Client: What surface of the target does the binder cover?

Consultant: The target is an ArsR/SmtB family transcription factor from Micrococcaceae. The site is a mostly helical face, bordered by loops and a strand, that mixes hydrophobic, polar and basic side chains.

Client: The target sequence is MVSPIRIVQTWPQEVDMALSAFGNPARLEVLCFLHDHGPSYFGNILEGVGSSPSSLARTLKFLEQDLGVITGDVPLGERKGRAPRYSLNEDKVRKAINGLRTRLLD

The starting nanobody, numbered sequentially rather than by an antibody scheme, is QVQLQESGGGLVQPGGSLRLSCAASGSLPSDSFMGWYRQPPGKQREWVATIDDEGTELYADSVKGRFAISRDNAKNTVYLQMNDLKPEDTAVYYCNAFDDFGESWGQGTQVTVSS

Predicted starting complex, target first:
């Protein structure tokens, strides 16, 4: 029996970023929180979103380290003894939104 | 399976310091998050601090600036340094590890802050 061949669509980087960041409700909830409240510590975000501490910690790591759509105000590798405040990276979010607009409308 | 064992609890005066340790035995995935929760007398368990595999430290507002979480990956151990302790920090402190297979909990260690 021959397995079906799957054609994987390769998206432009900005579209991939948008799918990863906006296509997940928990991730989008964090981005919206940071837009609404500005730079925030983990504890503040936790009180404003529906995620457990463990799930939120993983979400923040992914949004920052894999996507770069949020930024901590303490550099990675320098966070021993220093808790970061997280901020929305508006430039990256705009690029992701523009990527979707271009692919879908332009 | 991961087994967690806390140690370092005890009685301390207000303003004092205490260092908790939590040793993990068994297979701990390299991307595991480790942390601390506490259960004050008559209250529900509450989150205190979490540290990821890259060393990012996350804190509850009530302990921020007074408590410091750290981990030693070579020893599979997480620590909680508690400074400027207050009576409201009195609780059973539980070690926690979270990974793709779920959460693991230690049995707890008592911290009592009293004159």
């Amino acid at each position: 029996m021959v397995s079906p061949i799957r054609i994987v669509q390769t998206w432009p980087q900005e579209v991939d970023m948008a799918l990863s960041a906006f296509g997940n409700p928990a991730r989008l909830e964090v981005l919206c929180f940071l837009h609404d409240h500005g730079p925030s510590y983990f504890g503040n975000i936790l009180e404003g979103v529906g995620s457990s501490p463990s799930s939120l910690a993983r979400t923040l790591k992914f949004l920052e380290q894999d996507l770069g759509v949020i930024t901590g105000d303490v550099p990675l590798g320098e966070r021993k003894g220093r808790a970061p405040r997280y901020s929305l990276n508006e430039d990256k979010v705009r690029k992701a939104i523009n990527g979707l607009r271009t692919r879908l409308l332009d | 399976q991961v087994q967690l064992q806390e140690s370092g609890g005890g009685l301390v005066q207000p303003g004092g310091s205490l260092r908790l340790s939590c040793a993990a035995s068994g297979s701990l995935p390299s991307d595991s998050f480790m942390g601390w929760y506490r259960q004050p007398p008559g209250k529900q368990r509450e989150w205190v601090a979490t540290i990821d595999d890259e060393g990012t430290e996350l804190y509850a507002d009530s302990v921020k600036g007074r408590f410091a979480i750290s981990r030693d990956n070579a020893k599979n151990t997480v620590y909680l340094q508690m400074n400027d302790l207050k009576p409201e920090d009195t609780a059973v402190y539980y070690c926690n590890a979270f990974d793709d297979f779920g959460e693991s909990w230690g049995q707890g260690t008592q911290v009592t802050v009293s004159s």

What are the comparisons based on?

Consultant: All structures are computed, and every verdict on binding comes from a prediction of the interface, not a measurement. Each step makes substitutions in the reference, the best binder so far. The starting reference has no reliably modelled position on the target.

Client: What does Phe98→Ala in CDR3 do?

Consultant: It is disfavored by the calculation, so the reference stays. An aromatic ring shrinks to a methyl group, but neither version docks convincingly, so contacts cannot explain the difference.

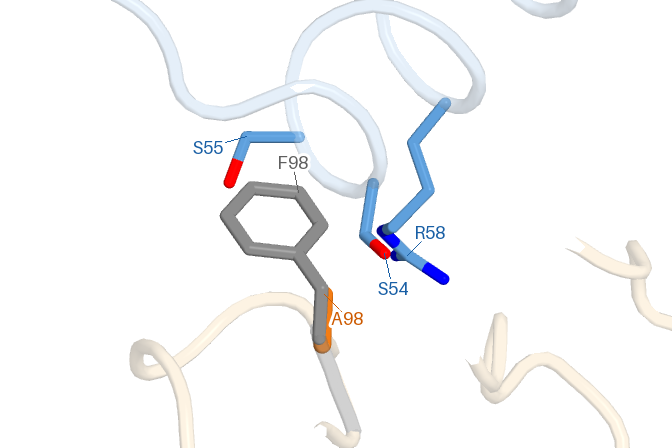
Phe98→Ala near target Ser54, Ser55 and Arg58, with the old binder laid onto the new pose, the old side chain gray, the new one orange and target residues blue. In every panel, a dashed line is a polar contact in that particular model; the text goes by what most predictions agree on, which may be fewer bonds.

Client: And Asn96→Ala + Asp99→Asn, also in CDR3?

Consultant: The pair is less likely to bind, by the model, and is dropped. It removes an amide at one position and a negative charge at the other. The placement remains uncertain, and neither substitution can be singled out.

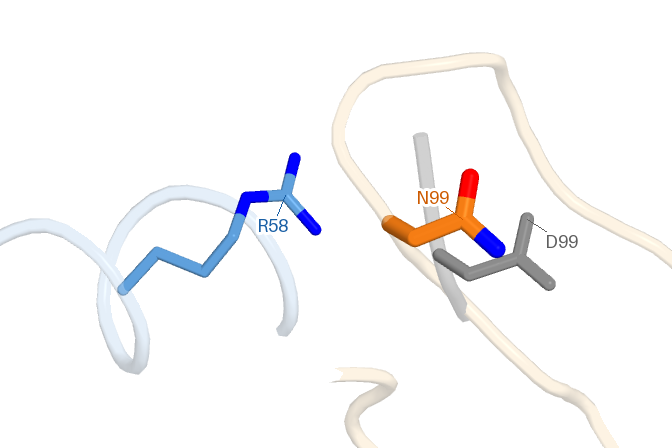
Asp99→Asn beside target Arg58.

Client: How about Thr50→Ile in CDR2?

Consultant: That is predicted to bind far better and becomes the reference. The nanobody now settles into a definite pose, with its Ile50 against target Pro53 and Ala57. Isoleucine keeps threonine's branched shape but trades the hydroxyl for more hydrocarbon, which probably suits those two nonpolar helix residues.

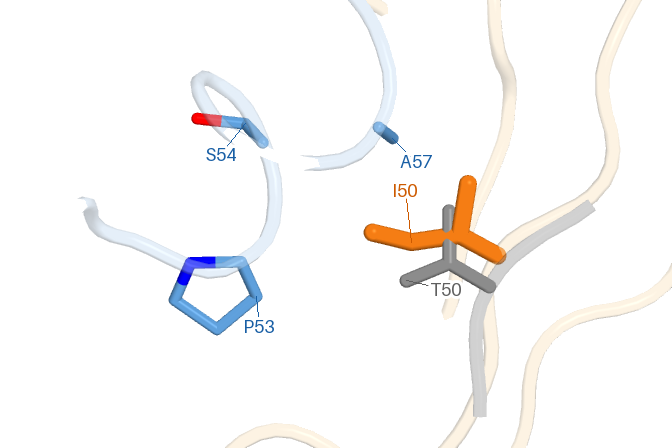
Thr50→Ile with target Pro53, Ser54 and Ala57.

Client: What about Leu58→Gly in CDR2 + Glu103→Arg in CDR3?

Consultant: The combination is predicted to be severely damaging, and the reference stands. Binder Leu58 rests against target Phe42 and Ala57, while binder Glu103 has no consistent partner. After the change, the pose is no longer dependable. Stripping away a hydrophobic contact is a plausible cause, but the charge reversal could also matter near this basic surface.

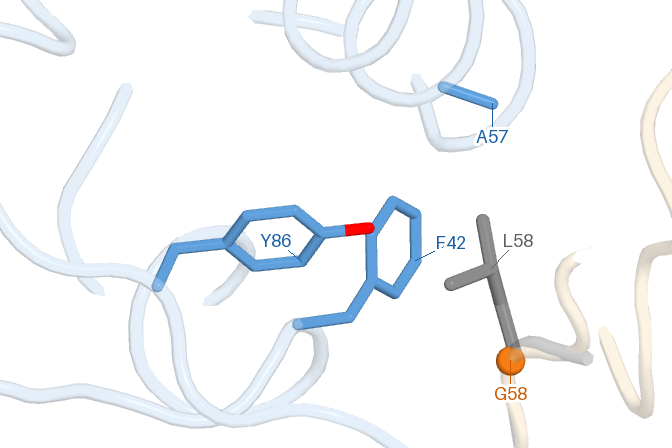
Leu58→Gly, laid onto the earlier design's pose, with target Phe42, Ala57 and Tyr86.

Client: How does Glu57→Ala in CDR2 fare?

Consultant: The calculation favors it, and it is carried forward. The glutamate lies against target Lys80 and hydrogen-bonds to the backbone of target Gly81. The alanine touches that glycine instead and forms a main-chain hydrogen bond with target Arg82. Binder Gly55 and Tyr59 also gain bonds to the target's Gly81 backbone, and Tyr59 meets target Ala83. A smaller side chain seems to let the two loops meet backbone to backbone.

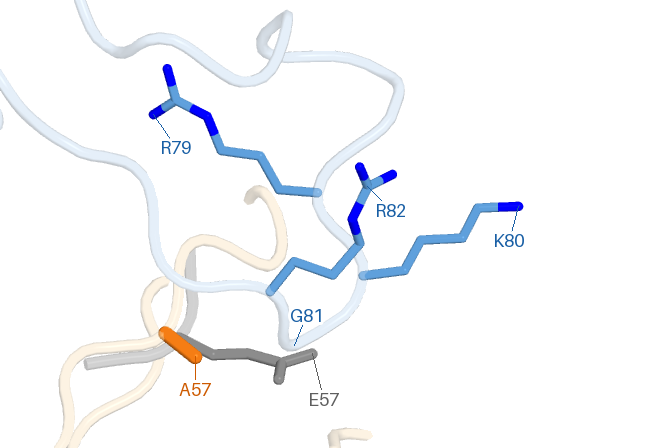
Glu57→Ala beside target Arg79, Lys80, Gly81 and Arg82.

Client: And Phe33→Pro in CDR1?

Consultant: It is predicted to bind much worse than the reference and is set aside. The phenylalanine spans target Ala57, Arg58 and Lys61, the latter two offering long hydrocarbon stems for a ring to lean on. With proline, the model finds no trustworthy pose. This design may depend on that coverage, although proline also constrains the backbone.

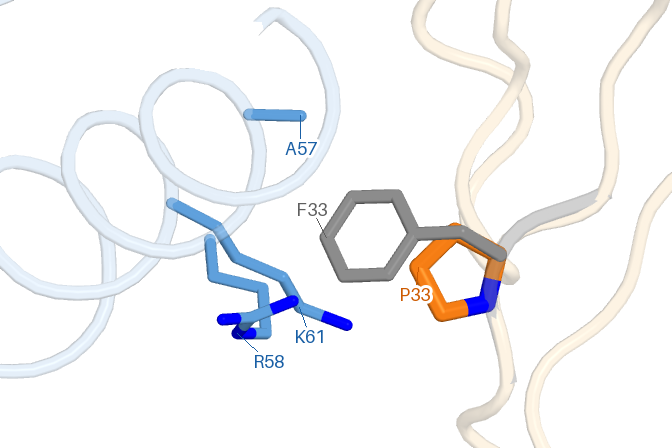
Phe33→Pro, laid onto the earlier design's pose, with target Ala57, Arg58 and Lys61.

Client: What comes of Asp52→Leu + Leu58→Phe, both in CDR2?

Consultant: Together they are predicted to be advantageous, giving a new reference. Binder Asp52 only grazes target Lys61 and Gln65, whereas leucine lies against that lysine. Binder Phe58 keeps the contacts with target Phe42 and Ala57 and reaches target Tyr86 too. Binder Glu54 also gains a hydrogen bond to target Gln65. Fuller hydrophobic contact is a likely reason, though the credit cannot be divided between the substitutions.

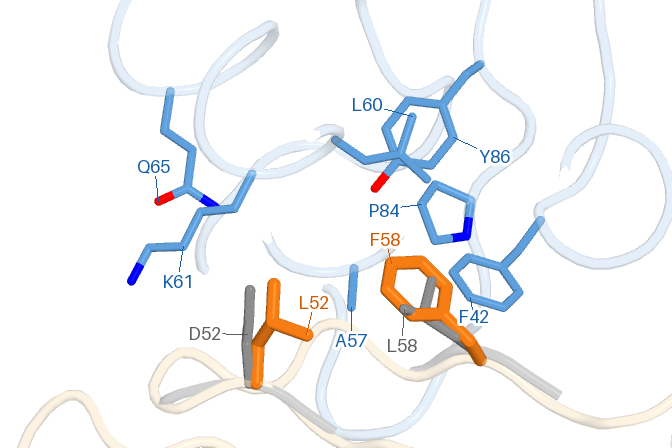
Leu58→Phe and Asp52→Leu with target Phe42, Ala57, Leu60, Lys61, Gln65, Pro84 and Tyr86.

Client: What happens with Gly55→Leu in CDR2?

Consultant: The calculation strongly disfavors it, so glycine stays. Binder Gly55 shares a backbone hydrogen bond with target Gly81, and with leucine the complex has no reliable arrangement. A bulky side chain may crowd the target loop, or the binder's turn may need backbone angles that glycine adopts more easily.

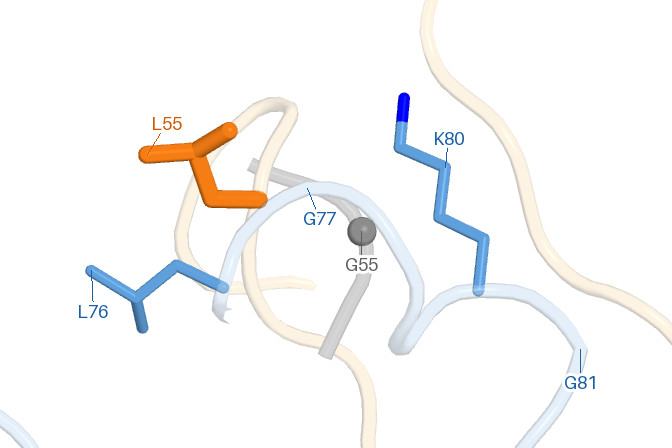
Gly55→Leu near target Leu76, Gly77, Lys80 and Gly81.

Client: And Phe58→Ile, in the same loop?

Consultant: That variant is far less likely to bind, by the model, and is not kept. Isoleucine retains target Phe42 but loses target Ala57 and Tyr86. Nearby, binder Gly55 loses its bond to target Gly81, and binder Thr56 lets go of target Arg79 and Pro84. New contacts, from binder Ala57 to the target's Arg79 backbone and binder Phe98 to target Arg58, apparently do not compensate. Since leucine and phenylalanine both reach target Ala57, shape seems to matter as well as hydrophobicity.

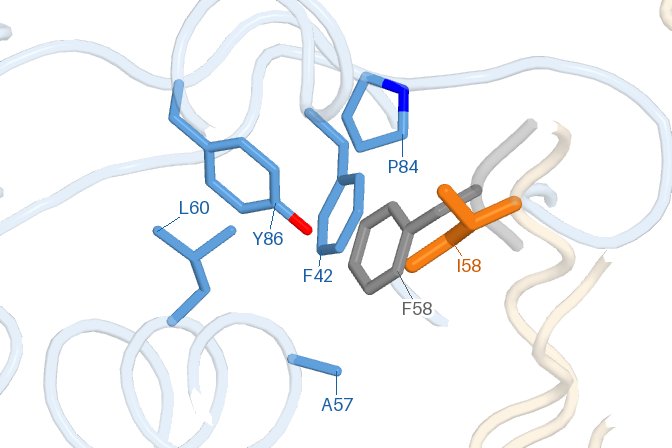
Phe58→Ile with target Phe42, Ala57, Leu60, Pro84 and Tyr86.

Client: What about Asp100→Thr in CDR3?

Consultant: It is predicted to be tolerated, with no real gain, so the reference is unchanged. The aspartate forms a salt bridge with target Arg58, which threonine merely brushes. The bridge seems to add little, perhaps because water competes for both charges.

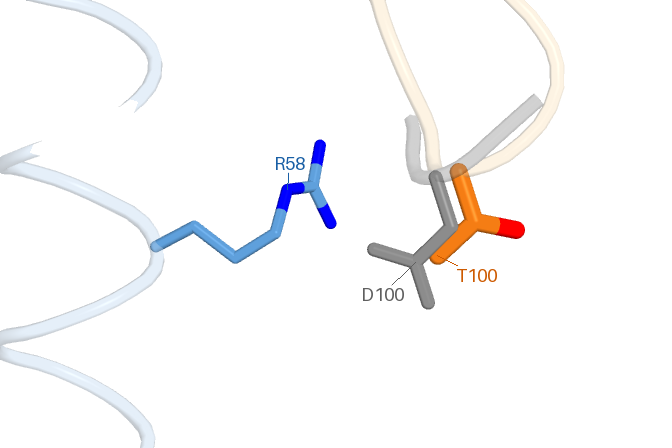
Asp100→Thr beside target Arg58.

Client: How do Leu52→Trp in CDR2 + Phe98→Ser in CDR3 compare?

Consultant: They are predicted to bind far worse, and both are discarded. Tryptophan extends leucine's contact with target Lys61 to target Leu60 and Ala57, hydrogen-bonding to the alanine's backbone. Serine trades phenylalanine's contact with target Ser54 for a hydrogen bond to target Arg58, while binder Ile50 picks up that serine. However, binder residues 55 to 57 lose contacts with target Gly81 and Pro84. The large ring may displace CDR2, or position 98 may miss its bulk; this step cannot separate the two.

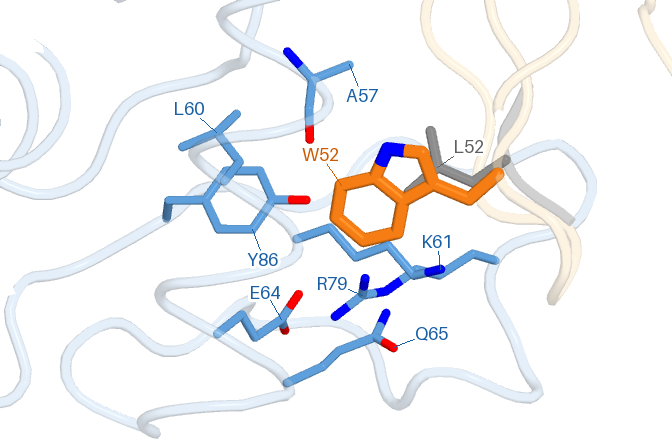
Leu52→Trp with target Ala57, Leu60, Lys61, Glu64, Gln65, Arg79 and Tyr86.

Client: And Phe33→Pro in CDR1 + Phe98→Leu in CDR3?

Consultant: This pair is favored by the calculation and becomes the reference. Of phenylalanine's three target partners, Ala57, Arg58 and Lys61, proline keeps only Arg58. Leucine at 98, though, spreads from target Ser54 to Ser55 and Arg58. The binder's framework Tyr37 now meets target Pro53 and hydrogen-bonds to both the side chain and backbone of target Ser54. In exchange, binder Ile50 leaves target Ala57, and binder Gly55 and Thr56 lose hydrogen bonds to the target loop.

Two smaller side chains may let the helix sit closer to the framework. Proline alone is predicted to be very damaging in the earlier design, so its effect appears to depend on context, which now also includes binder Leu52 and Phe58.

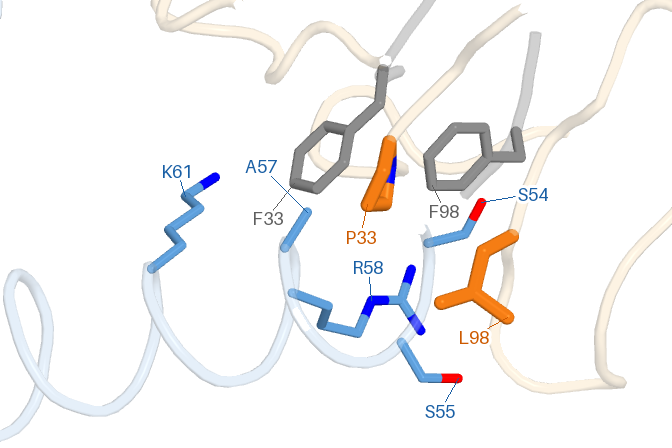
Phe98→Leu and Phe33→Pro with target Ser54, Ser55, Ala57, Arg58 and Lys61.

Client: What does Leu98→Tyr in CDR3 do?

Consultant: It is about as likely to bind, by the model, and leucine is retained. Tyrosine covers the same target residues, Ser54, Ser55 and Arg58. Binder Asp31 gains a salt bridge to target Arg58 and a contact with target Lys61, and binder Pro33 reaches target Ala57, without net benefit. Either side chain seems adequate to cover this stretch of helix.

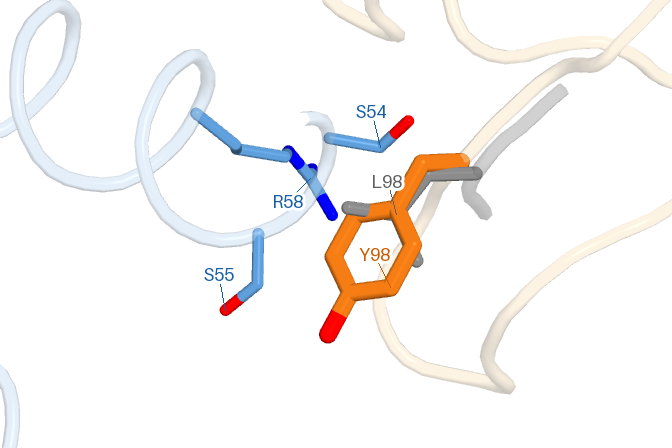
Leu98→Tyr with target Ser54, Ser55 and Arg58.

Client: How about Phe58→Asp in CDR2?

Consultant: The calculation disfavors it heavily, so phenylalanine remains. Aspartate hydrogen-bonds to the backbone of target Phe42 and Gly43 and touches target Phe42 and Ala83, but gives up target Ala57 and Tyr86. Despite some new contacts elsewhere, binder Tyr37 loses its bonds to target Ser54, and binder Ile50 moves from target Pro53 to Phe42. A short, charged group is probably a poor replacement for a ring between aromatic neighbors.

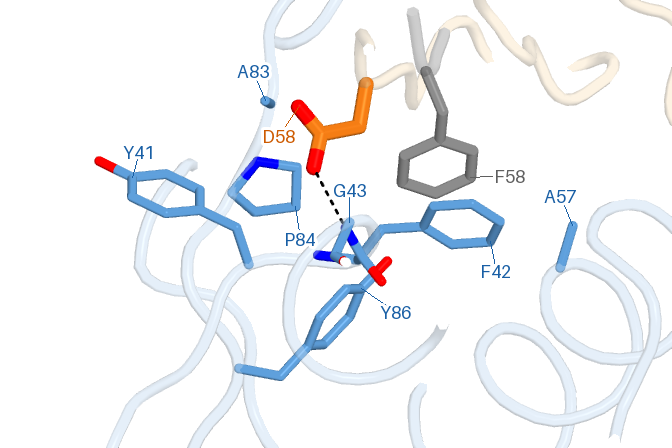
Phe58→Asp with target Tyr41, Phe42, Gly43, Ala57, Ala83, Pro84 and Tyr86.

Client: And Tyr59→Leu, next door?

Consultant: Predicted binding is essentially unchanged, and the reference stays. In this design the tyrosine only skims target Lys80, and leucine has no lasting partner, so the position appears peripheral.

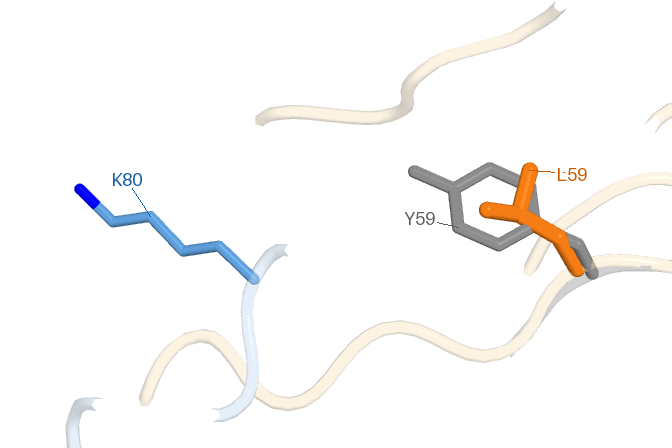
Tyr59→Leu near target Lys80.

Client: What about Pro33→Lys in CDR1 + Asp99→Ser in CDR3?

Consultant: They are predicted to be highly damaging and are not adopted. Binder Pro33 touches target Arg58, and the backbone of binder Asp99 hydrogen-bonds to it. Both links disappear: lysine makes only glancing contact with target Ser54 and Ala57, and serine makes none that persists. The pose shifts, restoring binder Gly55 and Thr56 contacts with the target loop but detaching binder Tyr37 from target Pro53 and Ser54. Adding a positive charge and removing a negative one beside an arginine may be responsible, though neither substitution is isolated.

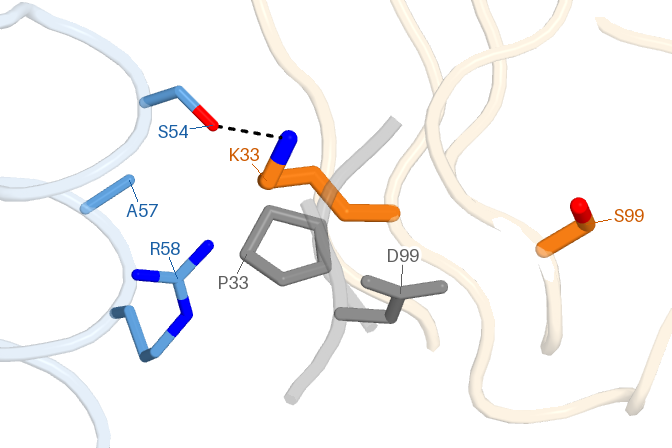
Pro33→Lys and Asp99→Ser with target Ser54, Ala57 and Arg58.

Client: Which design is best overall?

Consultant: The one carrying Phe33→Pro + Thr50→Ile + Asp52→Leu + Glu57→Ala + Leu58→Phe + Phe98→Leu. It has a confidently modelled interface and is predicted to bind far better than the start.

Its sequence is QVQLQESGGGLVQPGGSLRLSCAASGSLPSDSPMGWYRQPPGKQREWVAIILDEGTAFYADSVKGRFAISRDNAKNTVYLQMNDLKPEDTAVYYCNALDDFGESWGQGTQVTVSS

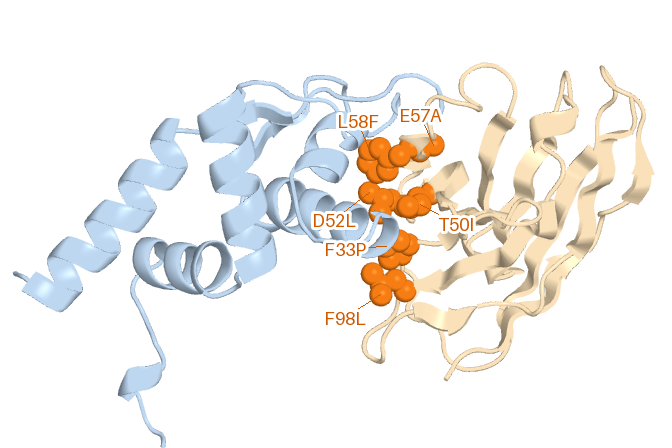
The whole final complex, with the target pale blue, the binder pale orange and side chains that differ from the start as orange spheres.

Client: So what does this target want from a binder?

Consultant: The predictions favor a hydrophobic center: binder Ile50 on target Pro53, framework Trp47 across target Phe42, Leu46 and Pro53, and an aromatic ring at binder position 58 against target Phe42, Ala57 and Tyr86. Along the helix, they favor binder Leu52 beside target Lys61 and leucine or tyrosine at 98 over target Ser54, Ser55 and Arg58. Proline at binder position 33 is favored only in the design with Leu52, Phe58 and Leu98.

Polar contacts surround that center in the model. Binder Tyr37 and Asn96 bond to target Ser54, and binder Asp53, Glu54, Asp99 and Glu103 engage target Lys61, Gln65, Arg58 and Ser52, respectively. Facing the target loop, small residues are preferred: glycine at 55 and alanine at 57. Binder positions 59 and 100 look more permissive.

The predictions argue against leucine at 55, isoleucine or aspartate at 58, and the pairs Leu58→Gly + Glu103→Arg, Leu52→Trp + Phe98→Ser and Pro33→Lys + Asp99→Ser. They favor well-fitted nonpolar side chains over new hydrogen bonds that come at the expense of that fit.